User: I have a nanobody designed against a DUF1508 domain-containing protein from Pseudomonadaceae.

Target: MSGWFELKKSSSGTWRVRLKTAEATLLDKGQFDDRAAAEASIALFRENCVHPERYVRRIDSSGKNYFKLRSANRDIITKSHLYDSEPTLDKAIETIMRVGTTQLIKEA

Starting nanobody: QVQLQESGGGLVQAGGSLRLSCAASGNVSSIDEVGWYRQAPGKEREFVAGIDGKGTDYADSVKGRFTISRDNAKNTVYLQMNSLKPEDTAVYYCAADIELEEELYWGQGTQVTVSS

The predicted pose of the binder on its target:
Amino acid sequence: MSGWFELKKSSSGTWRVRLKTAEATLLDKGQFDDRAAAEASIALFRENCVHPERYVRRIDSSGKNYFKLRSANRDIITKSHLYDSEPTLDKAIETIMRVGTTQLIKEA
Amino acid sequence: QVQLQESGGGLVQAGGSLRLSCAASGNVSSIDEVGWYRQAPGKEREFVAGIDGKGTDYADSVKGRFTISRDNAKNTVYLQMNSLKPEDTAVYYCAADIELEEELYWGQGTQVTVSS
């Protein structure tokens, strides 16, 4: 399975980053002021996404599952989409750990 | 919006104790986790202790000496610092992880100075 980051400039001029595979969008993060900020966020994500202990699993106020990805120093790197179940969240984490270091960046 | 106000910093001799307070106001129900961080001169900010609905966590350098606790009636998180060492000298920051927000929300910091 291969993954890539997608960069997209919105009509408002802000930038959005997605982590994708052929089957899913695993991360979707906006609204960066410029392309450089978006690319810096990708670099930070790559550095942290391979560490299983940096994923903190949570349940939101509506009962949905998500994770927080934290740095070694407990800063928040990103928070995931909402998932309906723990198994689907766990599968997403497993996939992210496998593909999240990809050097492929596509502009949409 | 959440507001965080730290207090309790000061000057203390090595071996002494201080208690820091982080009082939260505003939309406090949105807070998922509260943590204490510190930054010594010339060093990067480092995690000290955190508390959420499931429990507490500590940096190795403070385990056994520092205790984080919470008073939900007052919306206040405390950091009890015992057996203080000169190396604990730093600005201490309270930070809140707010549900639905991507980044931590930080207080202004309170200075702790431990003299030998």

How does it sit on the target?

Advisor: It sets acidic side chains against a largely basic surface. All structures and binding effects here are computed, not measured. Numbering runs sequentially along each chain, without an antibody scheme.

The binder's Asp32 and Glu33 in CDR1, Asp52 and Asp57 in CDR2, and Asp97 in CDR3 form salt bridges across the target's Arg58, Lys68, Arg70, Arg74 and Lys79. Framework residues Tyr37, Arg45 and Phe47 meet the target loop around Asn73, while CDR3 also reaches the target's Ser61 and Ile76.

User: What does E99P do in CDR3?

Advisor: Predicted affinity falls. Glu99 hydrogen-bonds to the backbone of the target's Ser61, despite lying near the like-charged Asp60. With proline, the nanobody cannot be placed reliably, so backbone strain is only a possible explanation.

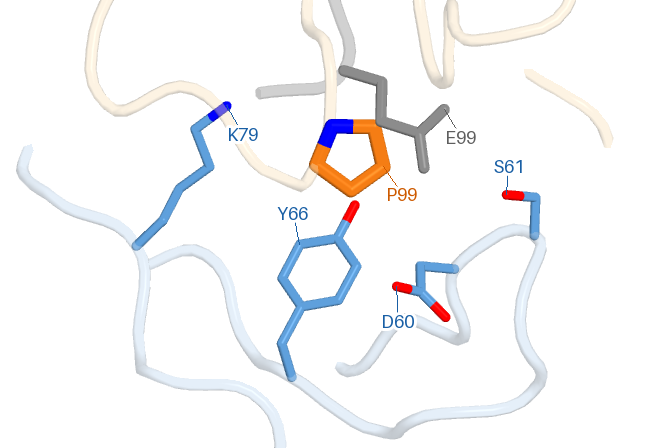
E99P is shown with the old side chain gray, the new one orange, and target residues Asp60, Ser61, Tyr66 and Lys79 blue. In every panel, a dashed line is a polar contact in that particular model; the text goes by what most predictions agree on, which may be fewer bonds.

User: And E102D, further along that loop?

Advisor: It is predicted to be tolerated. Glu102 hydrogen-bonds to the backbone of the target's Lys79, whereas the shorter aspartate only grazes that area. The bond seems dispensable.

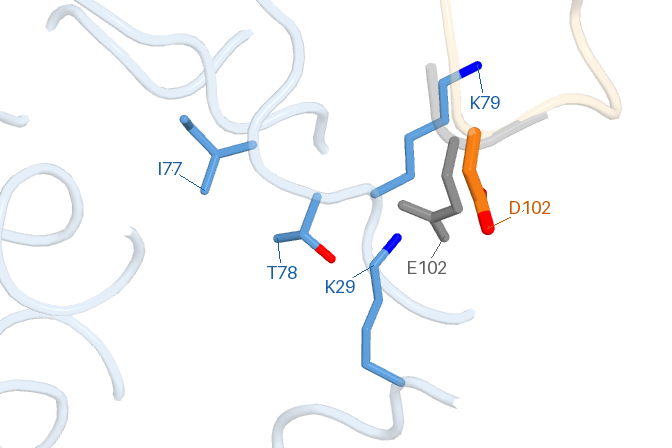
E102D is shown beside target residues Lys29, Thr78 and Lys79.

User: What about D52Q in CDR2?

Advisor: Predicted affinity holds about level. Glutamine gives up the salt bridge to the target's Arg58 but rests against that residue, which may compensate.

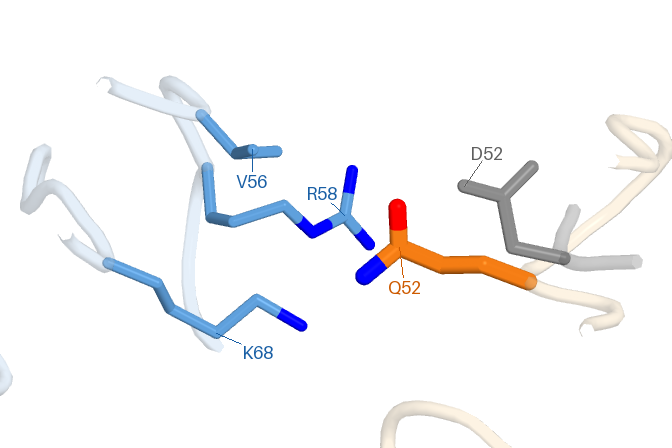
D52Q appears with target residues Val56, Arg58 and Lys68.

User: How does E99D fare?

Advisor: This edit is predicted to be damaging. Aspartate keeps the charge but has less reach toward the target's Ser61. No dependable binding arrangement emerges, leaving the cause uncertain. The starting design remains the current lead.

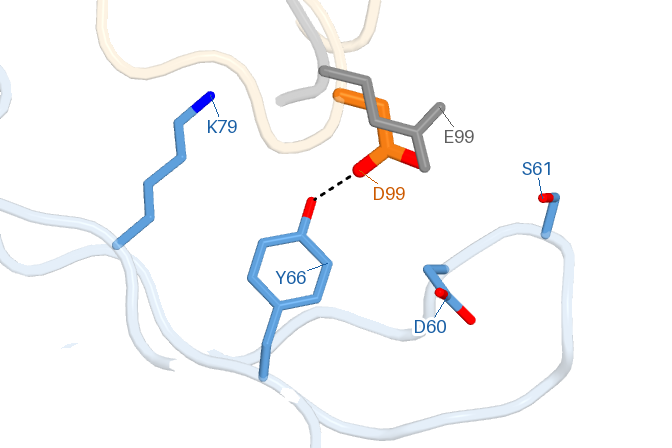
E99D is drawn with target residues Asp60, Ser61 and Tyr66.

User: What happens with D32E in CDR1?

Advisor: Predicted affinity rises, and this variant becomes the current lead. Asp32 forms salt bridges with the target's Arg58 and Lys68, while the longer glutamate instead hydrogen-bonds to its Tyr66. The binder's Glu99 also gains a hydrogen bond to the target's Ser61. The extra reach may let both loops settle more favorably.

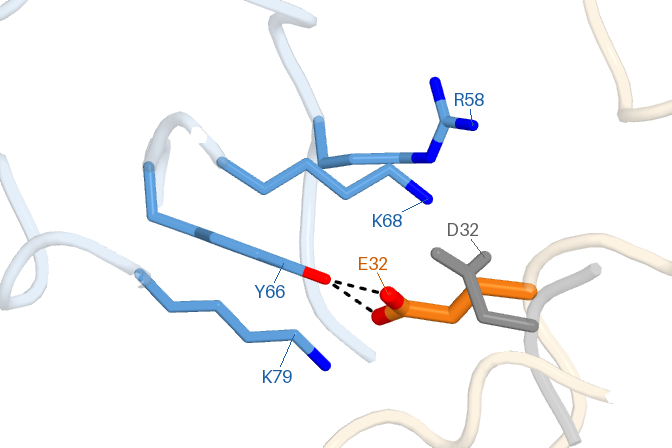
D32E is shown among target residues Arg58, Tyr66 and Lys68.

User: And E99D on this background?

Advisor: Predicted affinity falls. Aspartate stays against the target's Asp60 and trades the hydrogen bonds with Ser61 for bonding to Tyr66. The target's Arg58 gains contact with the binder's Glu32 but loses its salt bridge to Glu33. Shortening seems to sacrifice useful bonds without removing the repulsion.

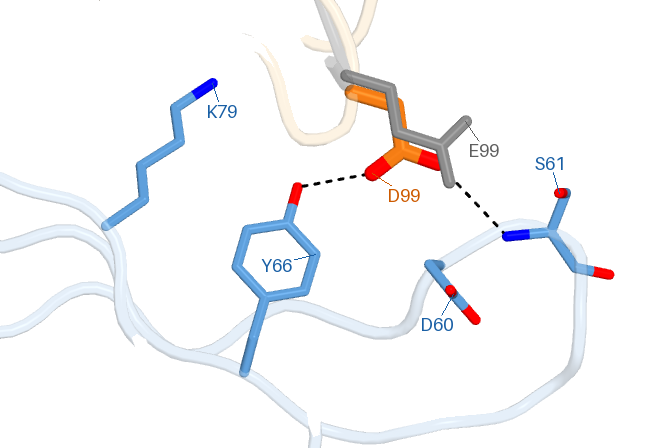
E99D appears beside target residues Asp60, Ser61 and Tyr66.

User: What does Y58F do in CDR2?

Advisor: The edit is predicted to be tolerated. Either ring only brushes the target's Arg74, so the hydroxyl probably contributes little. The current lead keeps tyrosine.

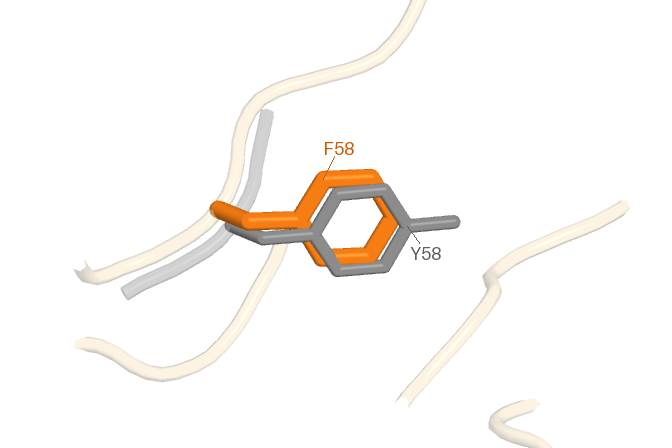
Y58F is shown with no target residue near enough to draw.

User: How about E99M?

Advisor: It is predicted to be advantageous and joins D32E in the current lead. Methionine gives up the hydrogen bonds to the target's Ser61 but still lies against Asp60, now without a like charge. The binder's Glu32 and Leu100 gain contact with the target's Arg58 and Tyr66, respectively, although its Asp52 loses the bridge to Arg58. Removing repulsion while keeping a long, flexible side chain plausibly outweighs those losses.

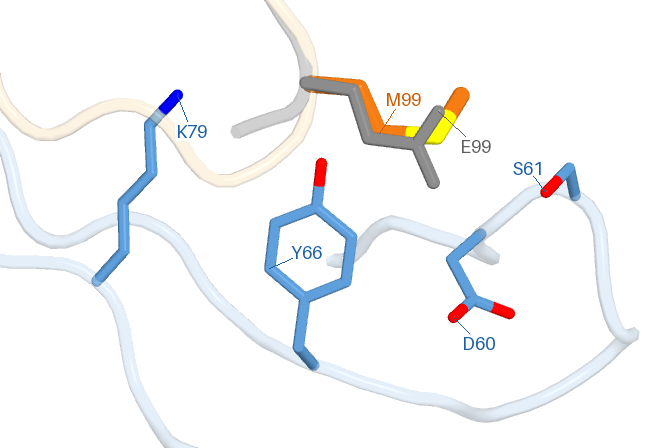
E99M is drawn beside target residues Asp60, Ser61 and Tyr66.

User: What follows from D97E in CDR3?

Advisor: Predicted affinity falls sharply. Both acids bridge to the target's Arg58, Lys68 and Lys79. Glutamate adds packing against its Ile76 and Lys79, and salt bridges even appear elsewhere. The contacts do not explain the drop, though the longer chain might crowd this site.

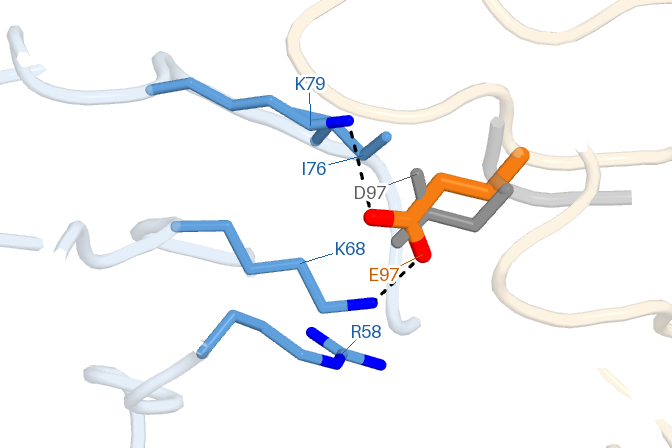
D97E appears among target residues Arg58, Lys68, Ile76 and Lys79.

User: And E103S?

Advisor: Predicted affinity is essentially unchanged, and the edit is not kept. Both side chains merely skim the target's Ile76, suggesting that this CDR3 position is peripheral.

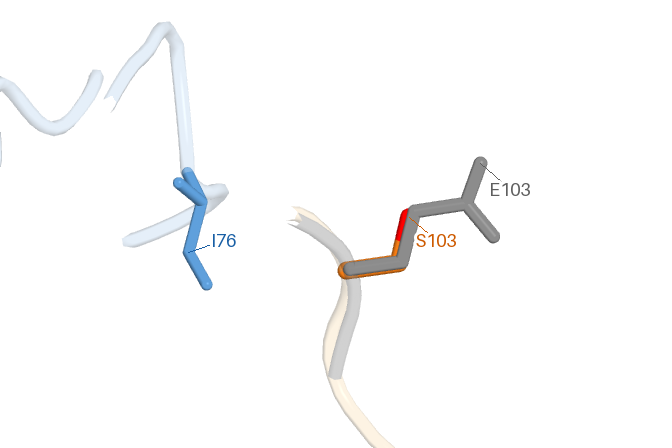
E103S is shown near target residue Ile76.

User: What does M99A do?

Advisor: It is predicted to be damaging. Alanine loses methionine's contact with the target's Asp60 and scarcely reaches Tyr66. The binder's Leu100 now meets Asp60, and its Glu33 switches from the target's Lys68 to Arg74, while its Asp57 and Asp97 lose bridges to Arg70 and Lys79. A methyl group may be too small to hold the loop in position.

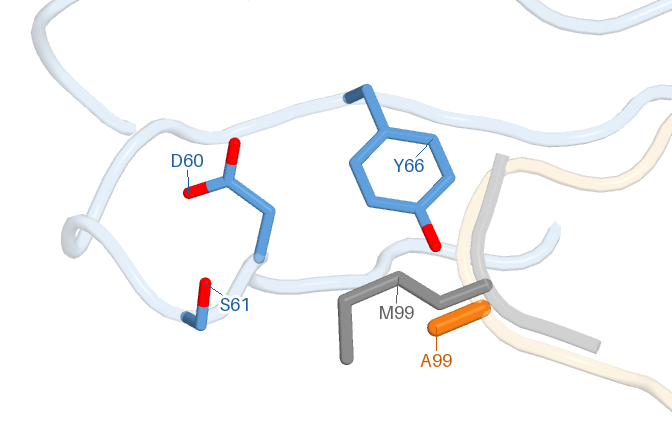
M99A is drawn with target residues Asp60, Ser61 and Tyr66.

User: What about I98M, next door?

Advisor: Predicted affinity falls. Either residue hydrogen-bonds through its backbone to the target's Lys79, and contacts are gained elsewhere, so the interface offers no clear cause. Isoleucine may help shape CDR3.

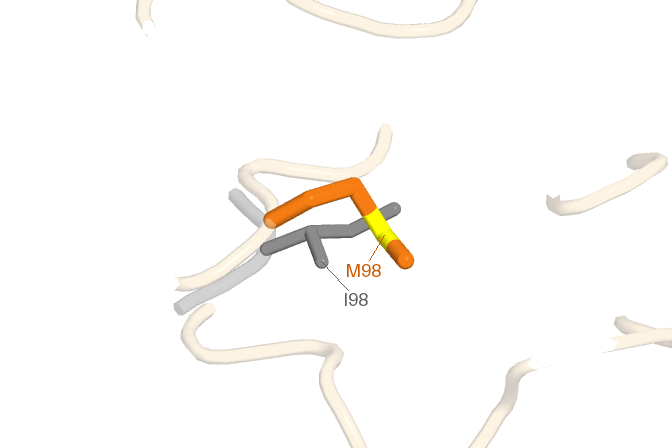
I98M appears without any target residue in drawing range.

User: How does M99H fare?

Advisor: This edit is predicted to be severely damaging. Histidine still rests on the target's Asp60, while the target's Arg58 loses its bridge to the binder's Asp97 and gains one to Asp52. A rigid, polar ring may fit less well than methionine and disturb Asp97 nearby.

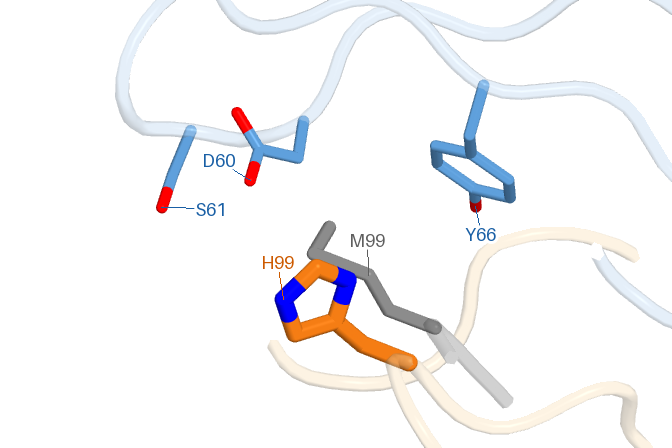
M99H is shown beside target residues Asp60, Ser61 and Tyr66.

User: And E102Y?

Advisor: It is predicted to be tolerated, leaving the current lead as it is. Tyrosine replaces the hydrogen bond to the target's Lys79 backbone with packing across Lys29, Thr78 and Lys79. Elsewhere the binder's Asp52 regains a salt bridge while Glu33 and Asp57 lose theirs to the target's Lys68 and Arg70. Gains and losses appear to cancel.

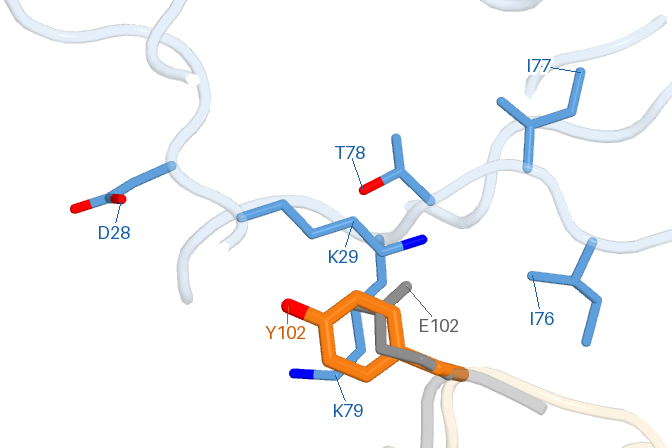
E102Y is drawn with target residues Lys29, Thr78 and Lys79.

User: What happens with D57Y in CDR2?

Advisor: Predicted affinity rises, so the current lead becomes D32E+D57Y+E99M. Aspartate bridges to the target's Arg70 and Arg74, whereas tyrosine lies against Arg74. An aromatic ring suits arginine's flat, charged end, which may explain the gain.

Other acids also change partners. The binder's Glu33 moves from the target's Lys68 to Arg74, its Asp97 moves from Lys79 to Arg70, and its Asp52 regains Arg58. Those arginines thus have counter-charges even without Asp57.

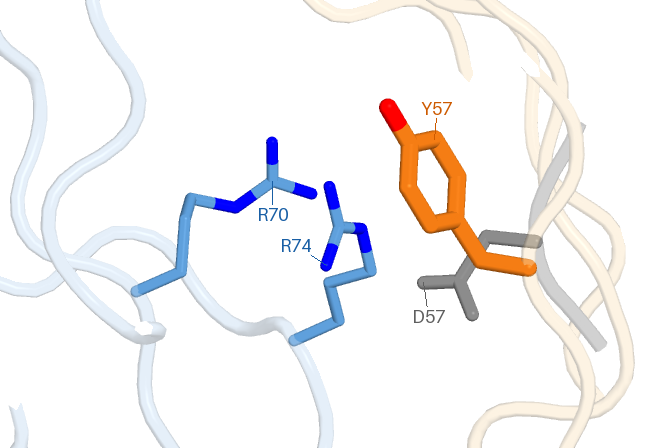
D57Y appears beside target residues Arg70 and Arg74.

User: What does D52Q do in this setting?

Advisor: Here it is predicted to be damaging. Glutamine loses the salt bridge to the target's Arg58 and now makes only glancing contact, while the binder's Tyr57 comes off the target's Arg74. The packing that may have compensated in the starting design is missing, so tolerance seems to depend on the surrounding residues.

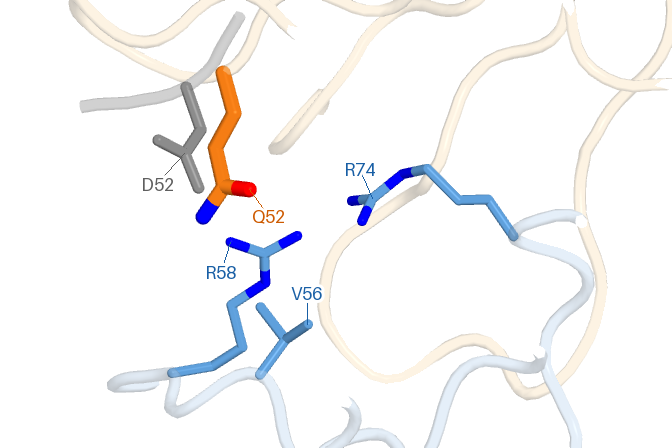
D52Q is shown with target residues Val56, Arg58 and Arg74.

User: How about I98T?

Advisor: Predicted affinity falls. The backbone hydrogen bond, now to the target's Lys68, survives, so contacts leave this unexplained. Threonine is branched but polar, and methionine is nonpolar but unbranched, which suggests the loop needs both of isoleucine's properties.

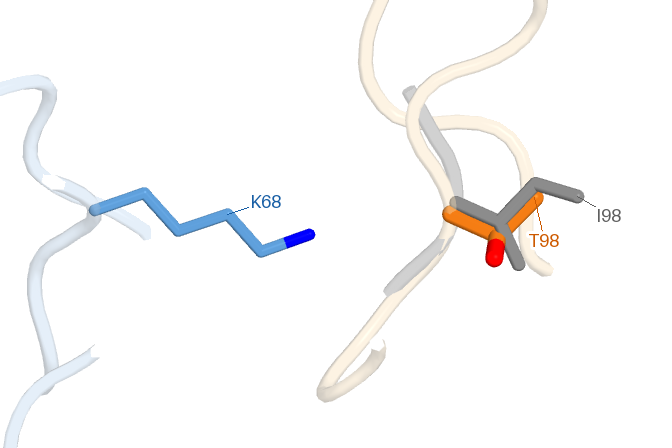
I98T is drawn next to target residue Lys68.

User: And Y57R?

Advisor: Predicted affinity stays about the same, and tyrosine is retained. Arginine also lies along the target's Arg74, despite their like charges. A large side chain covering Arg74 therefore seems to matter more than aromaticity or charge.

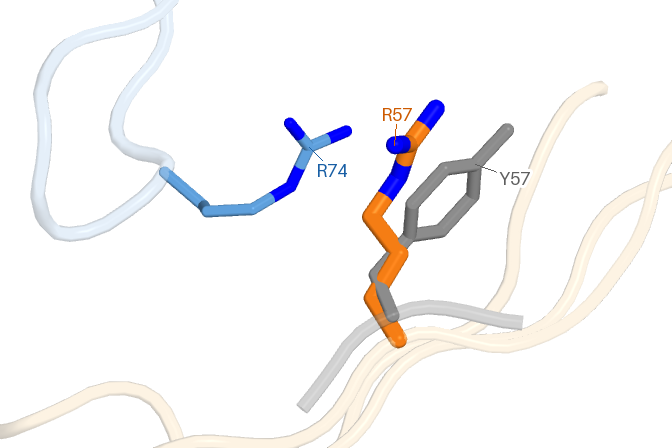
Y57R appears alongside target residue Arg74.

User: Which design comes out best overall?

Advisor: D32E+D57Y+E99M does, with predicted affinity far above the start and a confidently modelled interface.

Final nanobody: QVQLQESGGGLVQAGGSLRLSCAASGNVSSIEEVGWYRQAPGKEREFVAGIDGKGTYYADSVKGRFTISRDNAKNTVYLQMNSLKPEDTAVYYCAADIMLEEELYWGQGTQVTVSS

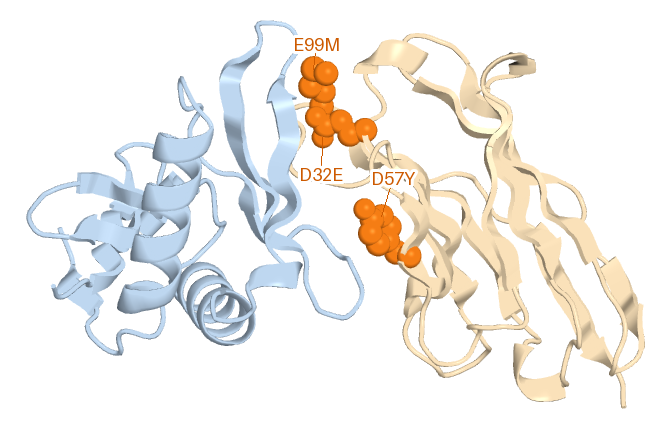
The whole complex shows the target in pale blue and the binder in pale orange, with Glu32, Tyr57 and Met99 as orange spheres.

User: What does this target want from a binder?

Advisor: The predictions favor acids of the right length facing its basic patch. In the final model, the binder's Glu32 hydrogen-bonds to the target's Tyr66 and also bridges to Arg58 and Lys68. The binder's Glu33, Asp52 and Asp97 complete the network, which extends to the target's Arg70 and Arg74. Framework residues Tyr37, Arg45 and Phe47 hold the target loop around Asn73, though no variant tests them.

Around that network, the predictions favor a large side chain at binder position 57 against the target's Arg74, a long, flexible, uncharged one at 99 against its Asp60, and isoleucine at 98. Binder positions 58, 102 and 103 accept the substitutions tried. The predictions argue against lengthening Asp97, replacing Asp52 with glutamine in the final design, and putting an acid, proline, alanine or histidine at 99.